# Fitting a minibinder to a DinB-like protein

How can a small helical protein grip a surface made mostly of loops and short strands? This site on a bacterial DinB-like domain-containing protein mixes aromatic and aliphatic side chains with charged groups and exposed backbone. A binder has to cover the greasy parts without stranding polar groups away from water. All structures here are predictions, and the binding outcomes are computed from their interfaces rather than measured.

Target sequence: MAGRIALLAHQMAEAYGLLRGRVEGLDEDEFYWEPVPGCWTVHFDAGGRWVADYELPEPEPAPFTTIAWRLVHVATCKVMYHEYAFGPRALTWDSIEIPHTVADAVAMLEHGQALLTDDLRKLEEPELDRPRLTNWGDRWPTWQIFWTMVGHDLHHGAEIGVLRDLYRQRS

Starting binder, 77 residues: VIDPDAPDTEEARAVYMNVVVSALKKKGVPEEDVRRYFEENPEATKAAHRDFVEGGEPMKKLAEFVLTVKAAVAAAQ

Structure prediction before any mutation:
Amino acid sequence: MAGRIALLAHQMAEAYGLLRGRVEGLDEDEFYWEPVPGCWTVHFDAGGRWVADYELPEPEPAPFTTIAWRLVHVATCKVMYHEYAFGPRALTWDSIEIPHTVADAVAMLEHGQALLTDDLRKLEEPELDRPRLTNWGDRWPTWQIFWTMVGHDLHHGAEIGVLRDLYRQRS
Amino acid sequence: VIDPDAPDTEEARAVYMNVVVSALKKKGVPEEDVRRYFEENPEATKAAHRDFVEGGEPMKKLAEFVLTVKAAVAAAQ
């Protein structure tokens, strides 16, 4: 009988596969393509660091983004949710290194997916209900960490797909 | 090491406060001013975190507290 761990593992692999399919063949020009002025993106800031644009509260309406922003967002979130729920809580949003090339973003995405896959594999079924710390300062049942990352892959992956469709039609 | 039975409000609140600091730094508010607000307003900070965790609409609640702190720091200048 497949349990909740097996179900989450299947859902994680399926969602991740869809996301990875969306970024197949991505090059740097497409990664940074801005379909409209003022997109949130990844850039080198005045402080000498690579950053992803972010405002809290978010502007109204929500800003358009580059693919770079979406992919980096998913990749860094996998690392940070792992870090606080399962890891040593040493990374902060100020200290995490932001990838700024396709290759580095995909490498971080793969690393974050591997971390979370390993985290899930090590659990027993009752542990899915144990509260764990998030990188935002609340505590969630453990299953919700994995569900949230499945949602990230699907949500942002779909937006990346639309951006790639628009890119192909730009000329 | 994760301890799911430890009192999580202090550690979780510290993480929440770091997120607030980070958001305000991006808005040009120095980290030291934000941390001074927390030291001077500990009950308001605890209440904001509790509302964030418990009150629904967590991203809205976080955003509201960011703006509250920004206004308070500006008023103190």

Every mutation is made in the binder. Each design is built from, and compared with, the best design so far, called the template.

## Design 1

What happens on changing lysine 26 to leucine in helix 1 and leucine 62 to phenylalanine in helix 4? Predicted affinity falls sharply, and no reliable complex emerges. In the template, Lys26 only grazes the target's Ala52 and Tyr54, while Leu62 rests against its Leu56 and Trp136. A rigid ring may fit poorly there, but the loss cannot be assigned to either mutation.

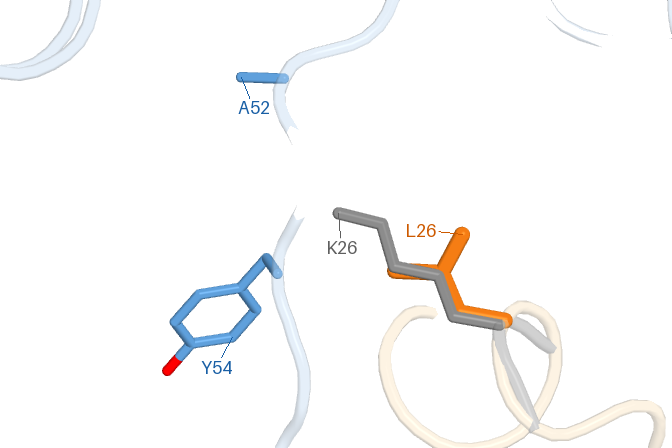
Lysine 26 to leucine, overlaid on the template's pose near target Ala52 and Tyr54, with the old side chain gray, the new one orange and target residues blue. Only one of the repeated predictions is pictured each time, with dashes for its possible hydrogen bonds; the text follows the consensus of the predictions, so the two can differ.

## Design 2

How does the binder fare with tyrosine 16 to valine in helix 1 and leucine 67 to phenylalanine in helix 4? It is a much poorer predicted binder, with an uncertain placement on the target. Tyr16 originally brushes target Trp136 and Gly137, and Leu67 lies against target Pro57. One mutation removes a ring and the other adds one, so either could upset the packing.

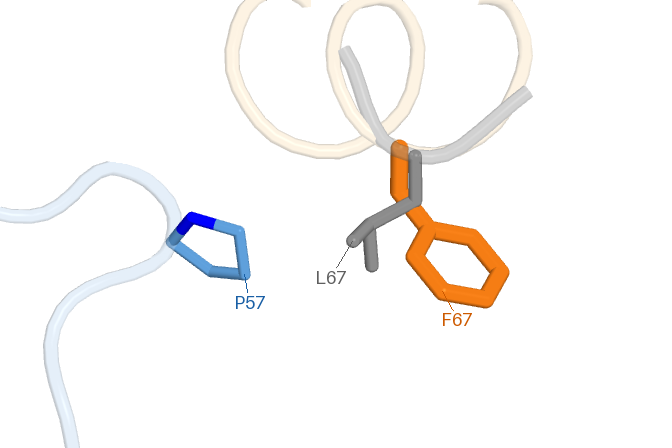
Leucine 67 to phenylalanine, overlaid on the template's pose beside target Pro57.

## Design 3

What follows from valine 15 to methionine in helix 1? The modelled interaction gets much weaker. Val15 nestles among the target's Tyr84, Asn135, Trp136 and Gly137, whereas methionine keeps only Tyr84. Binder Lys26 gains a hydrogen bond to the backbone of target Tyr54, but the salt bridge from binder Lys25 to target Asp94 disappears. Both side chains are nonpolar, which suggests that shape matters here.

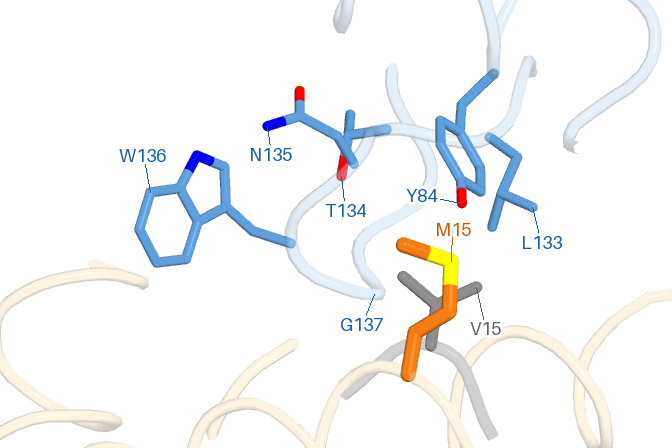
Valine 15 to methionine, with target Tyr84 and the stretch from Leu133 to Gly137.

## Design 4

What about alanine 12 to arginine with valine 15 to lysine, both in helix 1? This design is predicted to bind far worse and has no dependable pose. Ala12 sits against target Gly137, beside the niche that holds Val15. Long, positive side chains may crowd this close approach or be repelled by target Arg89 and Arg139, though their separate effects are unknown.

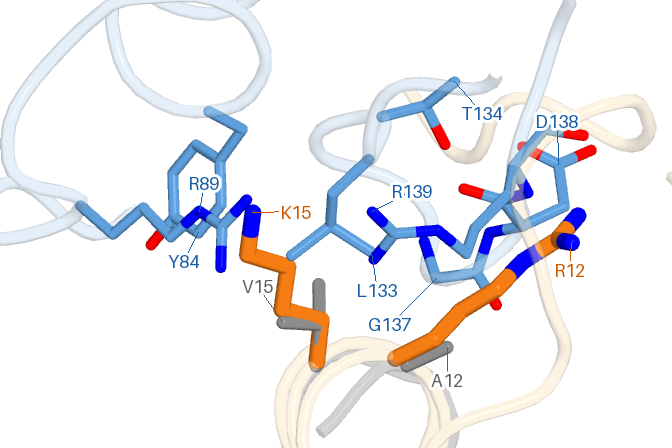
Alanine 12 to arginine and valine 15 to lysine, overlaid on the template's pose near target Tyr84, Arg89, Gly137 and Arg139.

## Design 5

What is the effect of valine 19 to threonine with lysine 26 to glutamine, both in helix 1? Predicted affinity falls steeply, leaving the binder's position unresolved. Val19 normally leans on target Trp136, and threonine swaps one of its methyl groups for a hydroxyl. That could spoil a nonpolar contact, although removing the charge of Lys26 near target Ala52 and Tyr54 may also matter.

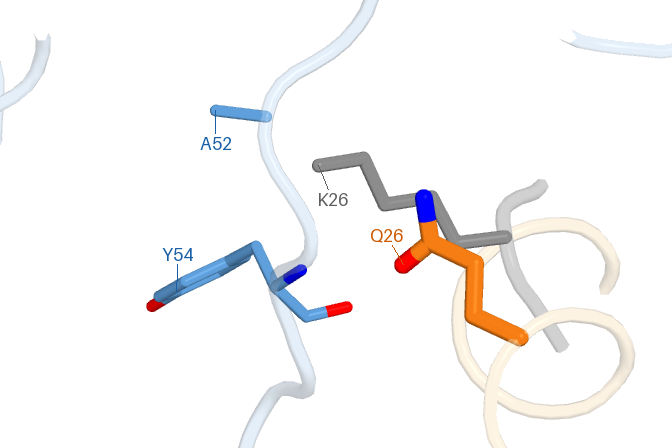
Lysine 26 to glutamine, with target Ala52 and Tyr54.

## Design 6

How do valine 19 to histidine in helix 1 and phenylalanine 52 to methionine in helix 3 work together? They make a far poorer predicted binder. Val19 and Phe52 both touch target Trp136 in the template, with Phe52 also reaching target Asp138. Neither replacement holds a lasting contact, and binder Ala23 loses target Leu56. Uncovering the tryptophan's large ring is a plausible cost of the pair.

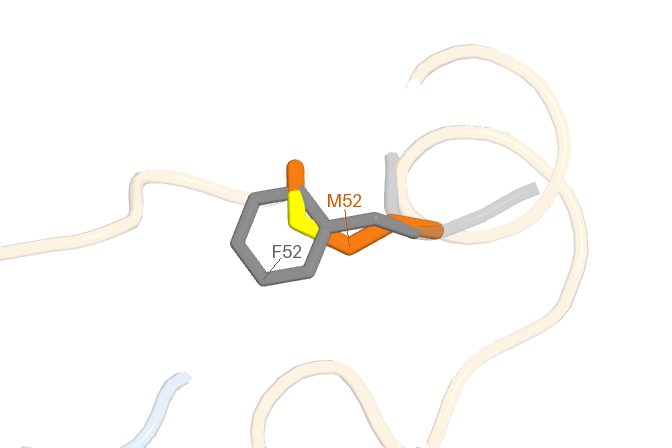
Phenylalanine 52 to methionine, with the template overlaid on the new pose and no target residue close enough to draw.

## Design 7

What comes of glutamate 11 to glutamine in helix 1 with leucine 62 to phenylalanine in helix 4? The modelled interaction gets far weaker, and no trustworthy pose is found. Glu11 touches target Leu133 and forms a salt bridge with target Arg89, which neutral glutamine cannot do. However, Phe62, replacing the leucine against target Leu56 and Trp136, also appears in design 1, so the lost charge need not be the cause.

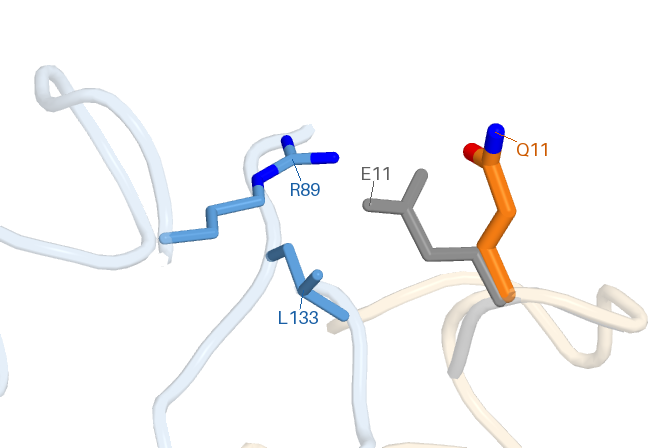
Glutamate 11 to glutamine, overlaid on the template's pose near target Arg89 and Leu133.

## Design 8

What if the mutations are lysine 27 to isoleucine in helix 1 and leucine 67 to tryptophan in helix 4? The binder is predicted to bind much worse, with no convincing arrangement on the target. Lys27 hydrogen-bonds to the backbone of target Leu56, a bond that an isoleucine side chain cannot make. Tryptophan also brings considerable bulk to the spot where Leu67 meets target Pro57. Either could be responsible.

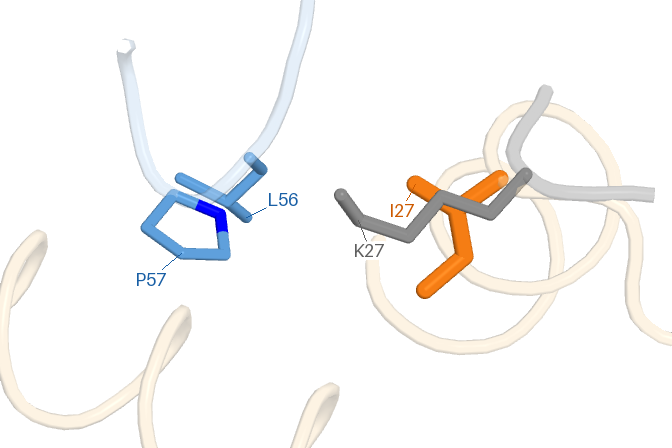
Lysine 27 to isoleucine, overlaid on the template's pose near target Leu56 and Pro57.

## Design 9

What does lysine 26 to tyrosine do in helix 1? Predicted affinity stays about level, and the template is unchanged. Where lysine skims target Ala52 and Tyr54, the new ring lies against target Tyr54 and Glu55. Meanwhile, binder Glu31 comes close to the similarly charged target Asp94, which might offset the added packing. A positive charge at position 26 appears dispensable in this template.

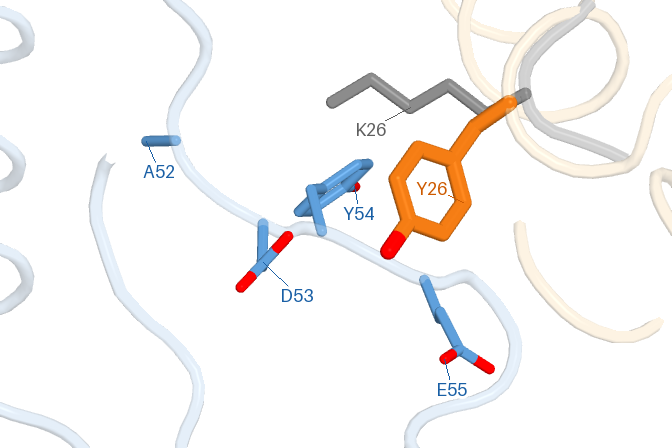
Lysine 26 to tyrosine, with target Ala52, Asp53, Tyr54 and Glu55.

## Design 10

How does tyrosine 16 to valine in helix 1 fare alone? Predicted affinity falls a long way. Tyrosine's light touch on target Trp136 and Gly137 is gone, along with the contacts of binder Glu11 with target Leu133 and binder Lys25 with target Asp94. So slight a direct contact hardly explains the drop, and the ring may instead support the binder's own fold. This mutation could account for design 2 without any harm from Phe67.

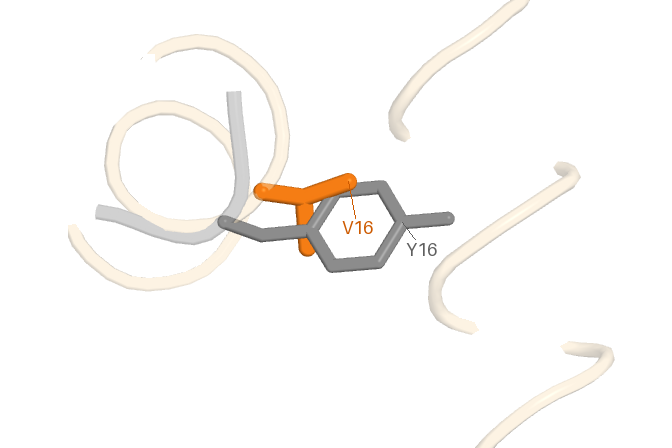
Tyrosine 16 to valine, with the template overlaid on the new pose and no target residue close enough to draw.

## Design 11

What results from proline 30 to alanine in a loop and phenylalanine 52 to tryptophan in helix 3? The design is a better predicted binder and becomes the template, with both mutations carried forward. Trp52 keeps phenylalanine's contacts with target Trp136 and Asp138 and adds Gly137. Binder Glu11 gains a salt bridge to target Arg139, although binder Val66 loses target Leu56 and binder Glu31 approaches target Asp94.

The broader ring probably covers this patch more fully. Position 30 has no persistent target contact before or after, but it could act through the loop's shape, so the credit belongs to the pair.

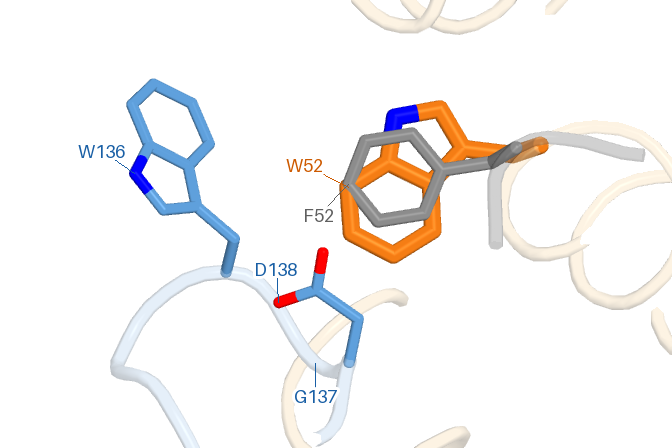
Phenylalanine 52 to tryptophan, with target Trp136, Gly137 and Asp138.

## Design 12

Where do valine 19 to leucine in helix 1 and leucine 62 to arginine in helix 4 lead? The modelled interaction is about as strong as before, and neither mutation is kept. Leu19 retains target Trp136 and also reaches Trp93. Arg62 preserves the packing on target Leu56 and Trp136, presumably through its hydrocarbon stem, and hydrogen-bonds to target Tyr54. Binder Val15 and Met59 lose touch with Trp136, however, so gains and losses may cancel.

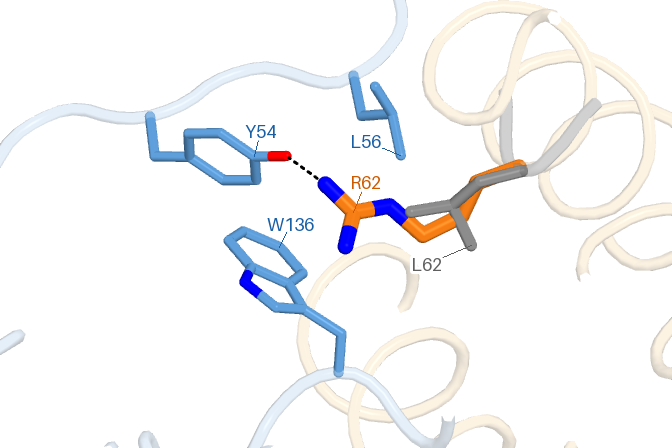
Leucine 62 to arginine, with target Tyr54, Leu56 and Trp136.

## Design 13

What happens with valine 15 to threonine in helix 1? The design is predicted to bind far worse. Threonine keeps valine's contacts with target Tyr84, Asn135 and Gly137 but loses Trp136, and binder Glu11 no longer pairs with target Arg139. The two side chains have nearly the same shape, so the hydroxyl is the likely problem. Together with design 3, this suggests a niche that needs something both compact and nonpolar.

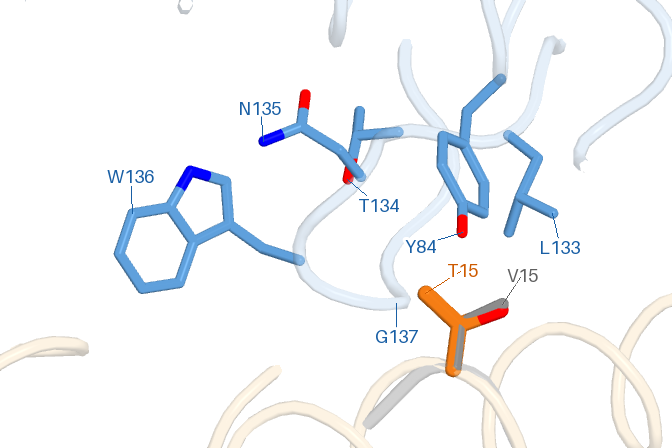
Valine 15 to threonine, with target Tyr84 and the stretch from Leu133 to Gly137.

## Design 14

What is the effect of proline 58 to serine in helix 4? Predicted affinity is essentially unchanged, so the mutation is not adopted. Neither side chain makes a sustained contact with the target. Binder Val15 picks up target Leu133, with no evident benefit.

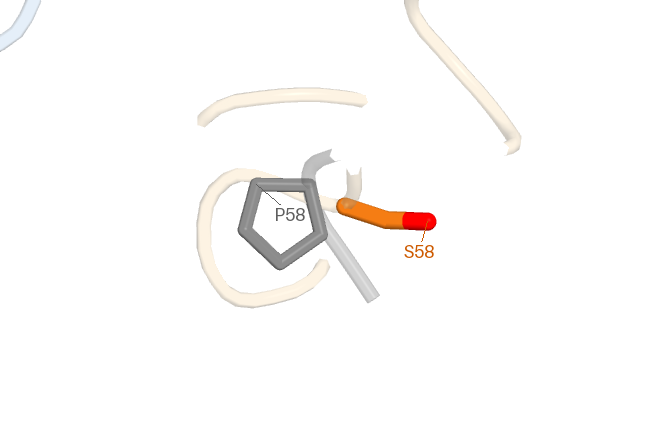
Proline 58 to serine, with no target residue close enough to draw.

## Design 15

What follows from proline 4 to aspartate, in the loop before helix 1? Predicted affinity rises, and this design becomes the template. Neither residue stays in contact with the target, so the contacts do not explain the gain. A change in loop flexibility or a distant attraction to the target's arginines is possible, but both are guesses.

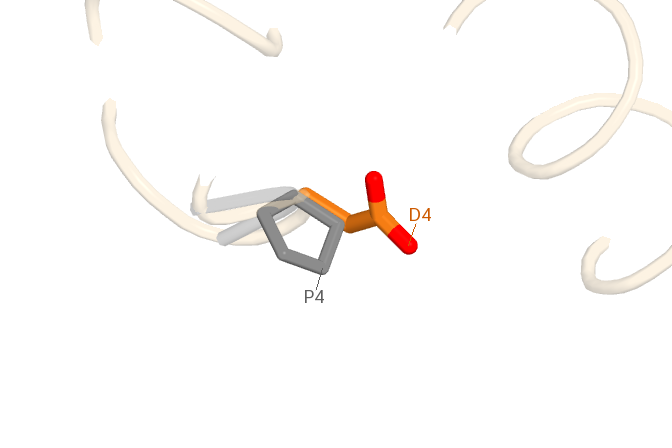
Proline 4 to aspartate, with no target residue close enough to draw.

## Design 16

How does the binder respond to alanine 12 to glutamine in helix 1 and tryptophan 52 to alanine in helix 3? The modelled interaction gets weaker, and the template stands. Gln12 trades target Gly137 for Leu133 and Arg139. The binder's new Ala52 gives up target Trp136, Gly137 and Asp138, while binder Met59 and Leu62 also lose Trp136. Binder Pro58 and Val53 now touch target Trp136 and Asp138, respectively, perhaps softening the loss. The result fits a role for the large ring without isolating it.

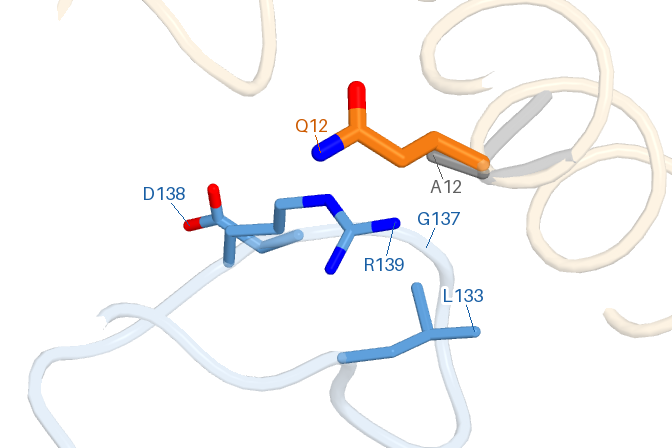
Alanine 12 to glutamine, with target Leu133, Gly137, Asp138 and Arg139.

## Design 17

What comes of lysine 26 to glutamine in helix 1 with histidine 49 to asparagine in helix 3? This is a much poorer predicted binder. In the current template, Lys26 lies against target Tyr54 and hydrogen-bonds to the backbone of target Ala52. Gln26 bonds to the backbone of Tyr54 instead, and Asn49 fails to keep histidine's hydrogen bond to the backbone of target Gly137.

The binder shifts, and its Asp8 and Glu11 lose contacts with target Arg139. The shorter asparagine may be unable to anchor helix 3, but Gln26 also appears in design 5 and cannot be ruled out.

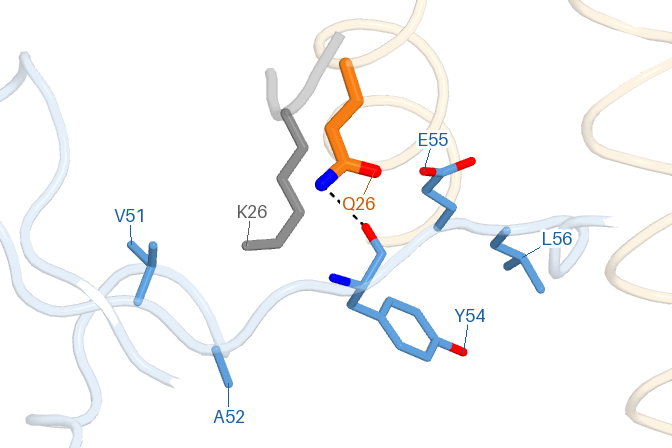
Lysine 26 to glutamine, with target Val51, Ala52, Tyr54, Glu55 and Leu56.

## The final design

The best overall is design 15, which carries proline 4 to aspartate, proline 30 to alanine and phenylalanine 52 to tryptophan. It is predicted to bind far better than the starting design, and its interface is modelled with confidence.

Final sequence: VIDDDAPDTEEARAVYMNVVVSALKKKGVAEEDVRRYFEENPEATKAAHRDWVEGGEPMKKLAEFVLTVKAAVAAAQ

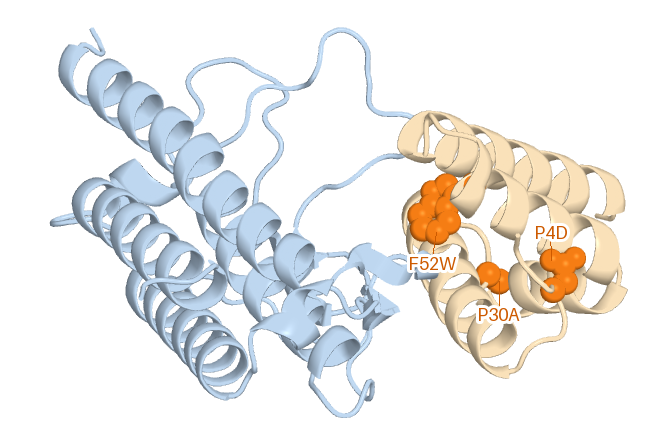
The whole final complex, with the target pale blue, the binder pale orange and the side chains that differ from the start shown as orange spheres.

## What this target wants

The predictions favor close, largely nonpolar cover around target Trp136 and Gly137. On the binder, that means valine at 15, an aliphatic residue at 19 and a large aromatic at 52, with Ala12, Met59 and Leu62 alongside. Tyr16 is worth keeping despite its slight contact. Binder Ala23, Leu62, Ala63 and Leu67 extend the packing over target Leu56 and Pro57.

Polar contacts surround this patch in the best model. The acidic binder residues Asp8 and Glu11 meet target Arg139, Glu11 also meets target Arg89, and binder Lys25 pairs with target Asp94. Binder Lys26, Lys27 and His49 hydrogen-bond to the target's backbone, although tyrosine is tolerated at 26. Aspartate is favored over proline at binder position 4, for reasons that remain unclear.

The predictions argue most clearly against methionine or threonine at binder position 15 and valine at 16. With less certainty, because these mutations come only in pairs, they discourage long side chains at 12, polar ones at 19, non-aromatic ones at 52, rings at 62 and 67, and removing the polar contacts at 11, 27 and 49.